The target was a bacterial protein-tyrosine-phosphatase, an enzyme that removes phosphate from tyrosine side chains.

Target sequence: MNYRVLLVCMGNICRSPTAEGVLRYFITINNLGDKVEVDSAGTHGYHVGEAPDSRTQRAASVRGYNLSQLRARKVARQDLDYFDLILAMDKSNLDNLQRMATPEQQKRLGLFMDYAKNFDDDEVPDPYYGLGHGFDLVLDMVEDASRGLIEEIKQKLGRS

Starting design, a 90-residue minibinder: SRRREEEERRRAIEELRRLIREAERLLEEARRHGLFESESYASHLLRAIRKALELVEKGEATIEEAREGIERMRKHADYLRRLVEEEKRR

Structure prediction before any mutation:
Amino acid sequence: MNYRVLLVCMGNICRSPTAEGVLRYFITINNLGDKVEVDSAGTHGYHVGEAPDSRTQRAASVRGYNLSQLRARKVARQDLDYFDLILAMDKSNLDNLQRMATPEQQKRLGLFMDYAKNFDDDEVPDPYYGLGHGFDLVLDMVEDASRGLIEEIKQKLGRS
Amino acid sequence: SRRREEEERRRAIEELRRLIREAERLLEEARRHGLFESESYASHLLRAIRKALELVEKGEATIEEAREGIERMRKHADYLRRLVEEEKRR
């Protein structure tokens, strides 16, 4: 059985590809690669087709995550049926998803930071306009939330 | 020089303020016409430009960082304008 997770931010070049790369790493080291699928997408299409932001890629690479093959895409309506869990990086991303979802589809939506254990923040801040700052904070938050999320996925799949 | 750096910082602040006014206008227009996609984008962009202005005013960004950031913001403001016009037609 495949459990499918979609990670969503606005442009799909900073926050959500970081979250995809980090969560994929945790999936791999927990031997869940045959059971869990992860992808990312954006609520808006400005960056469609672009690789992740070079600053994002650099910060991730320092920690051993290779994001270079990822390409930005916009959330499609079919994503709302395909993925079992769809997690927004911030409340604006969540609002966008909620407006395109049926009441049943909305049950799959949530905030990524709800899985964080060491941050009280409920949003991952967008580093794109931070003038070169914020990329390490994004990674810290994403790593923490991903650790929490992988434990929740294990419980859902009946593993411990 | 110190004089050149102060003038460039002043210009960056002026440009960021222009971008704030444009984003505010587009946000107001999106709200007036009930354009959710545009409103979402405009709100995000406006917050980002205001944060960039704060960083530049505090001297927490280099001139090159500010210039690169302003160029990104300008392109995204242009996109927002097109998004508003596109969404109005739907």
């Amino acid at each position: 059985m495949n459990y499918r997770v979609l990670l969503v931010c606005m442009g799909n070049i900073c926050r959500s590809p970081t979250a995809e790369g980090v969560l994929r790493y945790f999936i791999t080291i927990n031997n869940l690669g045959d059971k869990v699928e992860v992808d990312s997408a954006g609520t808006h299409g400005y960056h469609v087709g672009e690789a992740p932001d070079s600053r994002t890629q650099r910060a991730a690479s320092v920690r051993g995550y290779n994001l270079s093959q990822l390409r930005a895409r916009k959330v499609a309506r079919q994503d709302l049926d395909y993925f079992d869990l769809i997690l927004a990086m911030d409340k604006s991303n969540l609002d966008n998803l909620q407006r395109m979802a049926t009441p049943e589809q909305q049950k799959r939506l949530g905030l990524f930071m709800d899985y964080a254990k060491n941050f009280d923040d409920d949003e991952v801040p967008d580093p794109y306009y931070g003038l070169g700052h914020g990329f390490d904070l994004v990674l810290d938050m994403v790593e923490d939330a991903s650790r929490g999320l992988i434990e929740e996925i294990k419980q859902k799949l009946g593993r411990s | 020089s110190r004089r050149r750096e102060e003038e460039e910082r002043r210009r960056a602040i002026e440009e960021l303020r222009r971008l704030i006014r444009e984003a505010e206008r587009l946000l107001e227009e999106a709200r007036r016409h009930g354009l959710f996609e545009s409103e979402s984008y405009a709100s995000h962009l406006l917050r980002a430009i205001r944060k960039a202005l704060e960083l530049v005013e505090k001297g927490e960004a280099t001139i090159e960082e500010a210039r690169e950031g302003i160029e990104r913001m300008r392109k995204h403001a242009d996109y927002l304008r097109r998004l508003v016009e596109e969404e109005k037609r739907r």

The site lay mostly in target loops, which presented Met10, His44, Tyr46, Lys74, Asp126, Tyr128, Tyr129 and Leu131. Target helices added Arg55 and a polar patch of Ser92, Asp95, Asn96 and Arg99. The binder met this surface mainly with its second and third helices. Each candidate was built from, and compared with, the incumbent, the best design so far. All structures were predicted, and the binding outcomes were computed from them rather than measured.

## Candidate 1: Y79F

Y79F removed the hydroxyl from binder Tyr79, which rested against target Tyr46 from helix 3. The predicted effect was neutral, and the starting design remained the incumbent. Phenylalanine kept the contact, suggesting that the hydroxyl added little.

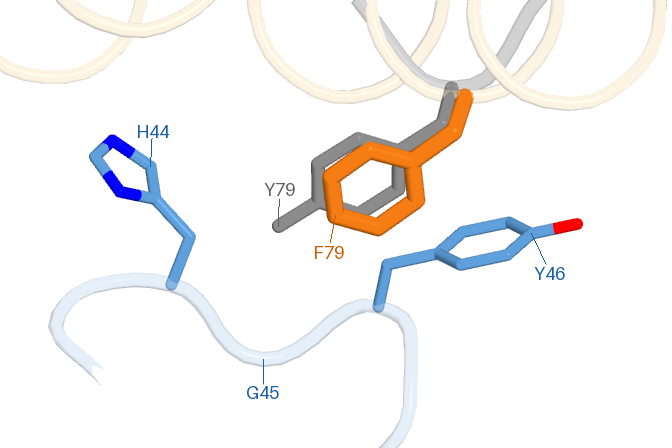
Y79F beside target His44, Gly45 and Tyr46, with the old side chain gray, the new one orange and target residues blue. Each close-up shows one of several predicted models, with close polar atoms joined by dashes; a bond that most other predictions lack is treated as absent in the text.

## Candidate 2: L45E and Y79N

L45E put a charge where binder Leu45, in helix 2, packed against target Tyr129, while Y79N removed the ring lying on target Tyr46. The pair was predicted to impair binding severely and was dropped. Binder Glu45 hydrogen-bonded to target Tyr128, Asn79 found no steady partner, and several neighboring contacts rearranged. Losing nonpolar cover over two tyrosines was probably costly, though neither change was isolated.

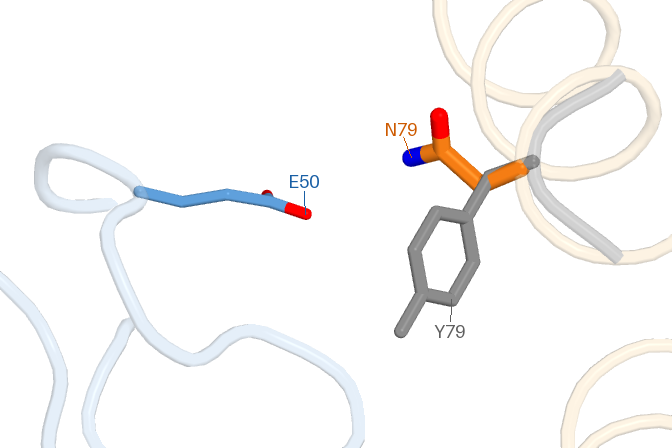
Y79N with target Glu50, the old binder superimposed on the new pose.

## Candidate 3: G69A

Binder Gly69, in helix 3, only grazed target Leu131 before G69A added a methyl group. The predicted effect was positive, making this the incumbent. Ala69 packed against that leucine, binder Ala52 lost contact with it, and binder Arg72 reached target Tyr129. Alanine may have filled a small gap while steadying the helix.

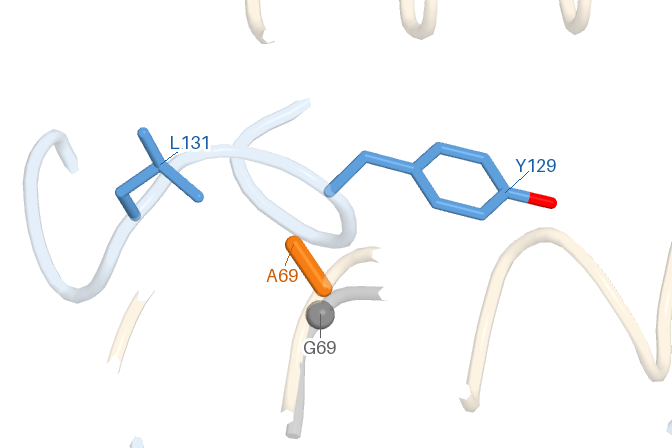
G69A with target Tyr129 and Leu131.

## Candidate 4: K75F

K75F replaced binder Lys75, a helix 3 residue that brushed target Tyr46, with an aromatic ring. It was predicted to impair binding and was not kept. Phe75 made no lasting target contact, and binder His76 lost its hydrogen bond to target Tyr129. The ring seemingly disturbed its neighbor without finding a partner itself.

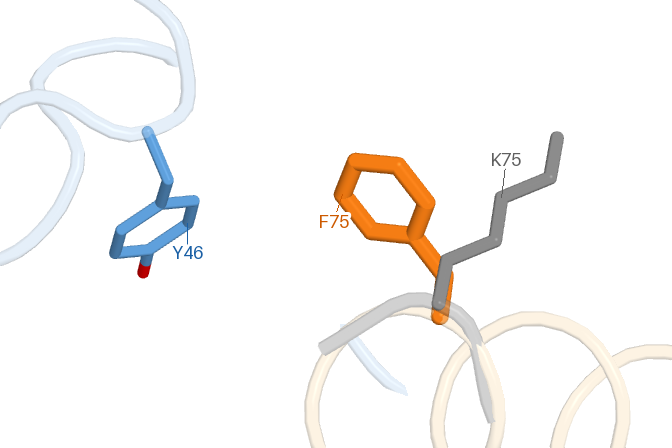
K75F with target Tyr46.

## Candidate 5: A61L and R72F

A61L enlarged a binder loop residue at the edge of target Leu131. R72F replaced binder Arg72 in helix 3, which lay against target Tyr128 and Tyr129, near the like-charged target Arg55. The predicted effect was strongly negative, so the incumbent stood. Leu61 only skimmed the target, and Phe72 kept Tyr129 but lost Tyr128. That loss may have outweighed any relief of repulsion, although the two changes could not be separated.

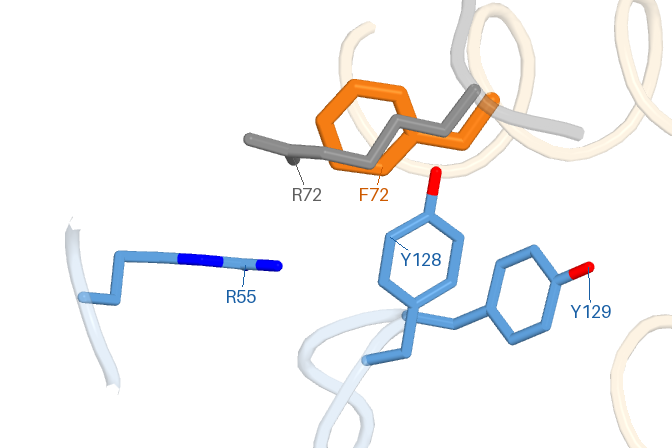
R72F with target Arg55, Tyr128 and Tyr129.

## Candidate 6: E57R

E57R reversed the charge of binder Glu57, a helix 2 residue without a consistent target contact. Predicted binding was essentially unchanged, and the incumbent stayed. Arginine also failed to engage the target, which probably explained the indifference.

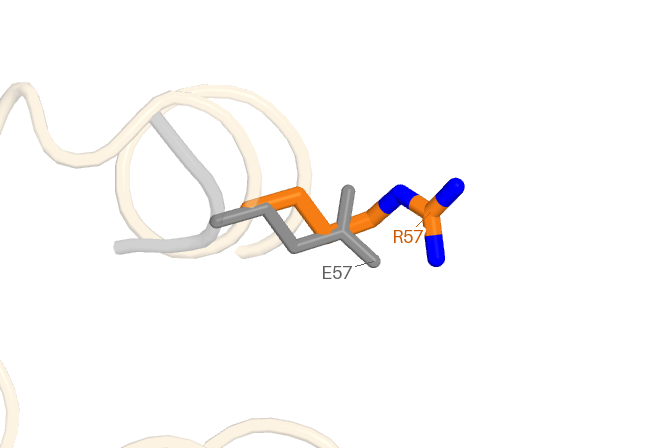
E57R, with no target residue near enough to draw.

## Candidate 7: H44Y

Binder His44, in helix 2, packed against target Met10 and Asp126 and hydrogen-bonded to the aspartate. Enlarging its ring through H44Y had a negative predicted effect, and histidine was retained. Tyrosine preserved those contacts and added target Tyr129, but binder His76 stopped packing there, and binder Ser40 lost its bond to target Ser92. The extra bulk plausibly displaced its neighbors.

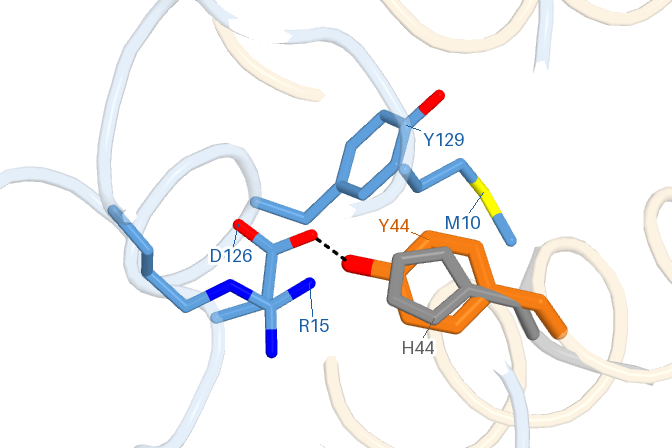
H44Y with target Met10, Arg15, Asp126 and Tyr129.

## Candidate 8: S40L and H76W

S40L replaced binder Ser40 in helix 2, which hydrogen-bonded to target Ser92 and Asn96. H76W enlarged binder His76 in helix 3, which touched target Tyr46 and hydrogen-bonded to target His47, Tyr128 and Tyr129. Together they were predicted to impair binding greatly, and both were discarded. The binder could not be placed reliably, leaving its new contacts unknown. Crowding at either polar position was a possible cause.

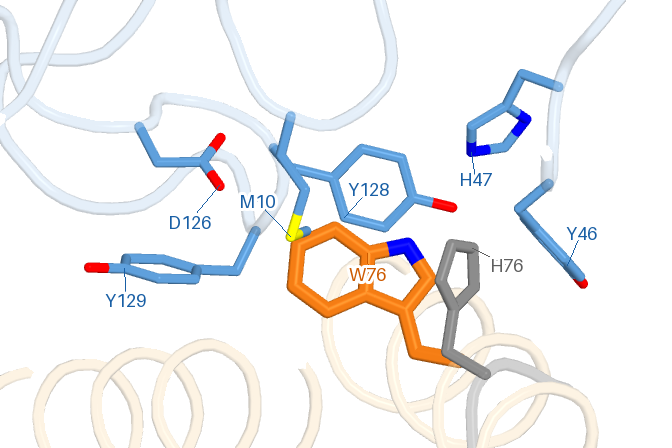
H76W with target Met10, Tyr46, His47, Asp126, Tyr128 and Tyr129.

## Candidate 9: A66L

A66L lengthened binder Ala66, a helix 3 residue in glancing contact with target Leu131. The prediction hardly moved, and the change was set aside. Leucine's contact was just as marginal, suggesting that this position was poorly placed to use more bulk.

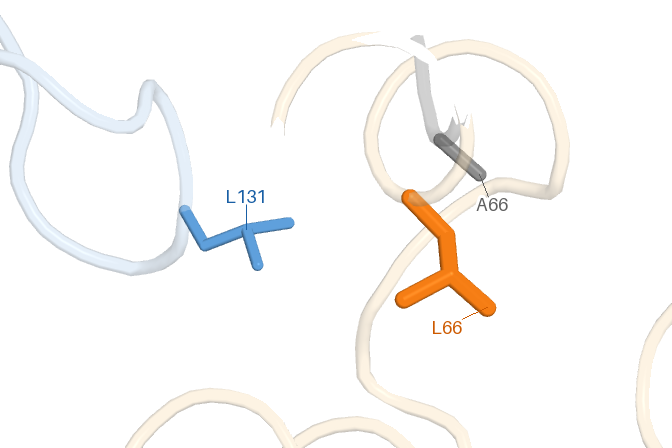
A66L with target Leu131.

## Candidate 10: R72H

R72H shortened binder Arg72, which spanned target Tyr128 and Tyr129 near target Arg55. A large negative effect was predicted, and arginine stayed. Histidine merely brushed Tyr128 and lost Tyr129, so reaching both rings appeared to matter more than avoiding the nearby positive charge.

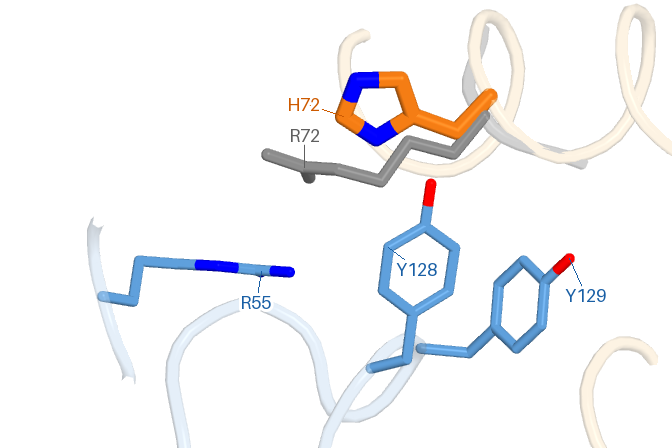
R72H with target Arg55, Tyr128 and Tyr129.

## Candidate 11: E37A

Binder Glu37, in helix 2, formed a salt bridge with target Lys74 and met target His44 through packing and a backbone hydrogen bond. Trimming it with E37A was predicted to impair binding, so the incumbent held. Only the backbone bond survived, implying that the side chain's charge, its packing or both were useful.

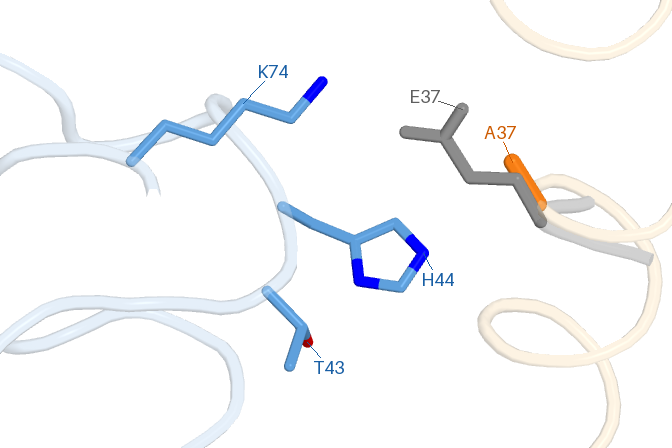
E37A with target Thr43, His44 and Lys74.

## Candidate 12: Y41F

Y41F took the hydroxyl off binder Tyr41, which sat against target Met10 and His44 from helix 2. This candidate was predicted to improve binding and became the incumbent. Phe41 kept both partners while some packing elsewhere lapsed, so the contacts did not explain the gain. Perhaps the hydroxyl had been costly to bury.

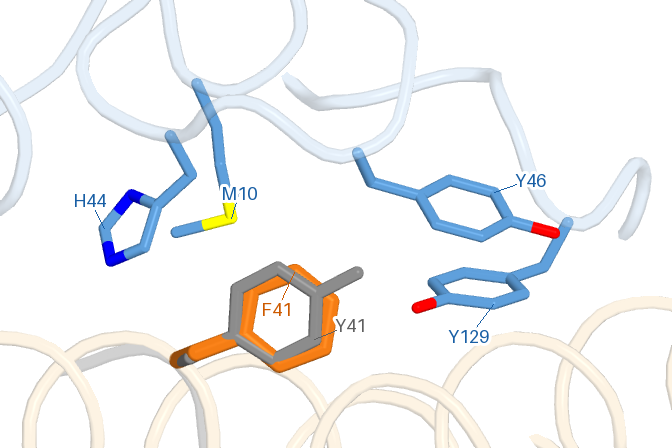
Y41F with target Met10, His44, Tyr46 and Tyr129.

## Candidate 13: H76S and R81K

H76S shrank binder His76, which by then packed against target Tyr46, Tyr128 and Tyr129 and hydrogen-bonded to target His47 and Tyr129. R81K altered a helix 3 residue with no regular target partner. The predicted effect was positive, and both entered the incumbent. Ser76 kept the packing and bond to Tyr129 and made a backbone hydrogen bond with Tyr46. That tyrosine also gained packing from binder Phe41 and a backbone bond with binder Lys75. Serine may have let the helices settle closer, but Lys81, though still unengaged, could not be excluded as a contributor.

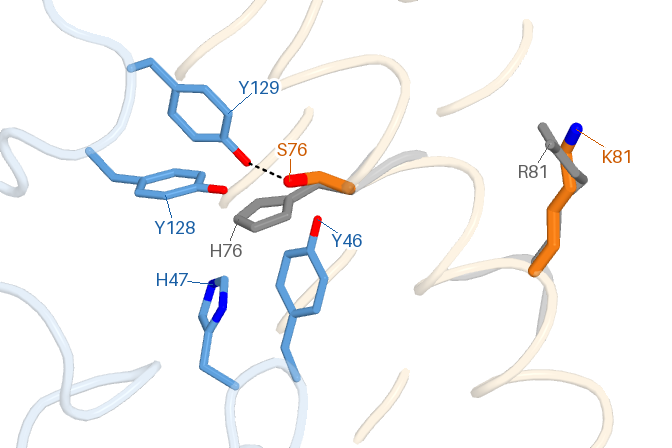
H76S and R81K with target Tyr46, His47, Tyr128 and Tyr129.

## Candidate 14: R72W

R72W substituted a broad ring system for binder Arg72, now packed against target Arg55 as well as Tyr128 and Tyr129. With a negative predicted effect, it was not adopted. Tryptophan reached both tyrosines but not Arg55. Touching the two rings was apparently insufficient, and arginine's flexibility or its cationic group near aromatic rings may also have helped.

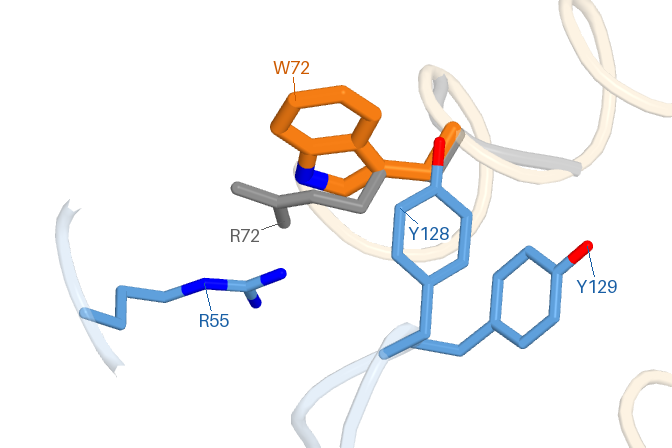
R72W with target Arg55, Tyr128 and Tyr129.

## Candidate 15: K75E

K75E reversed the charge of binder Lys75, which shared a backbone hydrogen bond with target Tyr46. No appreciable effect was predicted, and lysine remained. Glu75 lost that bond and lightly touched target Tyr128, suggesting that neither the bond nor the positive charge was essential.

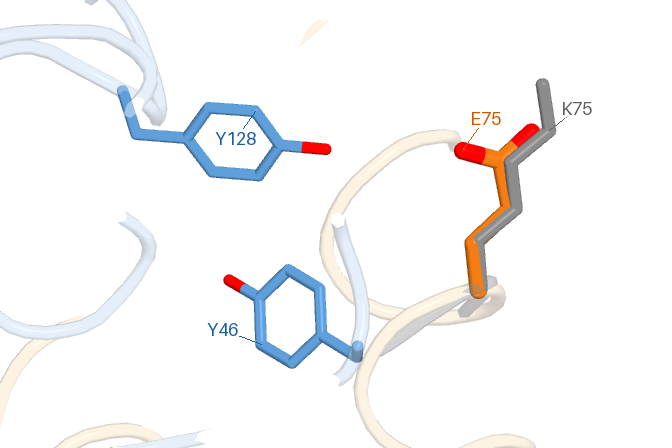
K75E with target Tyr46 and Tyr128.

## Candidate 16: H44N and M73P

H44N replaced the binder histidine contacting target Met10 and Asp126, and M73P put proline into helix 3 where binder Met73 met target Tyr129. The combination was predicted to impair binding and was rejected. Asn44 kept only Met10. Pro73 still touched Tyr129, but binder Leu55 and Ala69 came away from target Leu131. The lost aspartate bond, helix distortion by proline, or both could have been responsible.

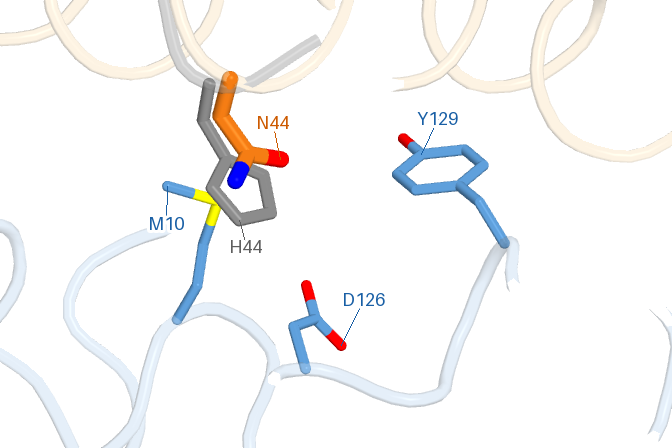
H44N with target Met10, Asp126 and Tyr129.

## The resulting design and the target's preferences

Candidate 13 was the best overall. Carrying G69A, Y41F, H76S and R81K, it was predicted to bind far better than the start, with a confidently modelled interface.

Final sequence: SRRREEEERRRAIEELRRLIREAERLLEEARRHGLFESESFASHLLRAIRKALELVEKGEATIEEAREAIERMRKSADYLKRLVEEEKRR

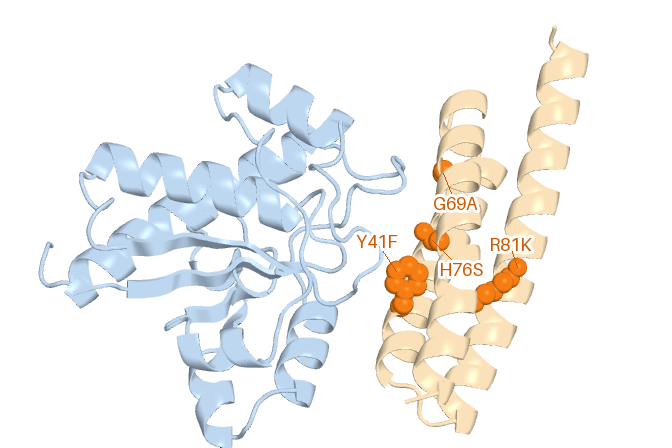
The final complex, with the target pale blue, the binder pale orange and side chains differing from the start as orange spheres.

On binder helix 2, the predictions favored glutamate at 37 facing target Lys74, phenylalanine at 41 against target Met10, His44 and Tyr46, and histidine at 44 bonded to target Asp126. Binder Phe36 and Ser40 covered the polar helical patch, and Leu45 and Ala48 lay on target Tyr129, though none of these was varied alone.

On helix 3, they favored alanine over glycine at 69 beside target Leu131, and arginine at 72 across target Tyr128 and Tyr129 despite the neighboring like charge. A small hydrogen-bonding serine at 76 was favored in combination with Lys81. Binder Met73 added nonpolar contact with target Tyr129, and either tyrosine or phenylalanine served at 79 against target Tyr46.

The predictions argued against rings at binder position 72, phenylalanine at 75, tyrosine at 44 and truncation at 37. Paired changes also cautioned against bulk at 40 and 76, polar replacements at 45 and 79, and asparagine at 44 with proline at 73. The changes tried at the peripheral positions 57 and 66 made little predicted difference.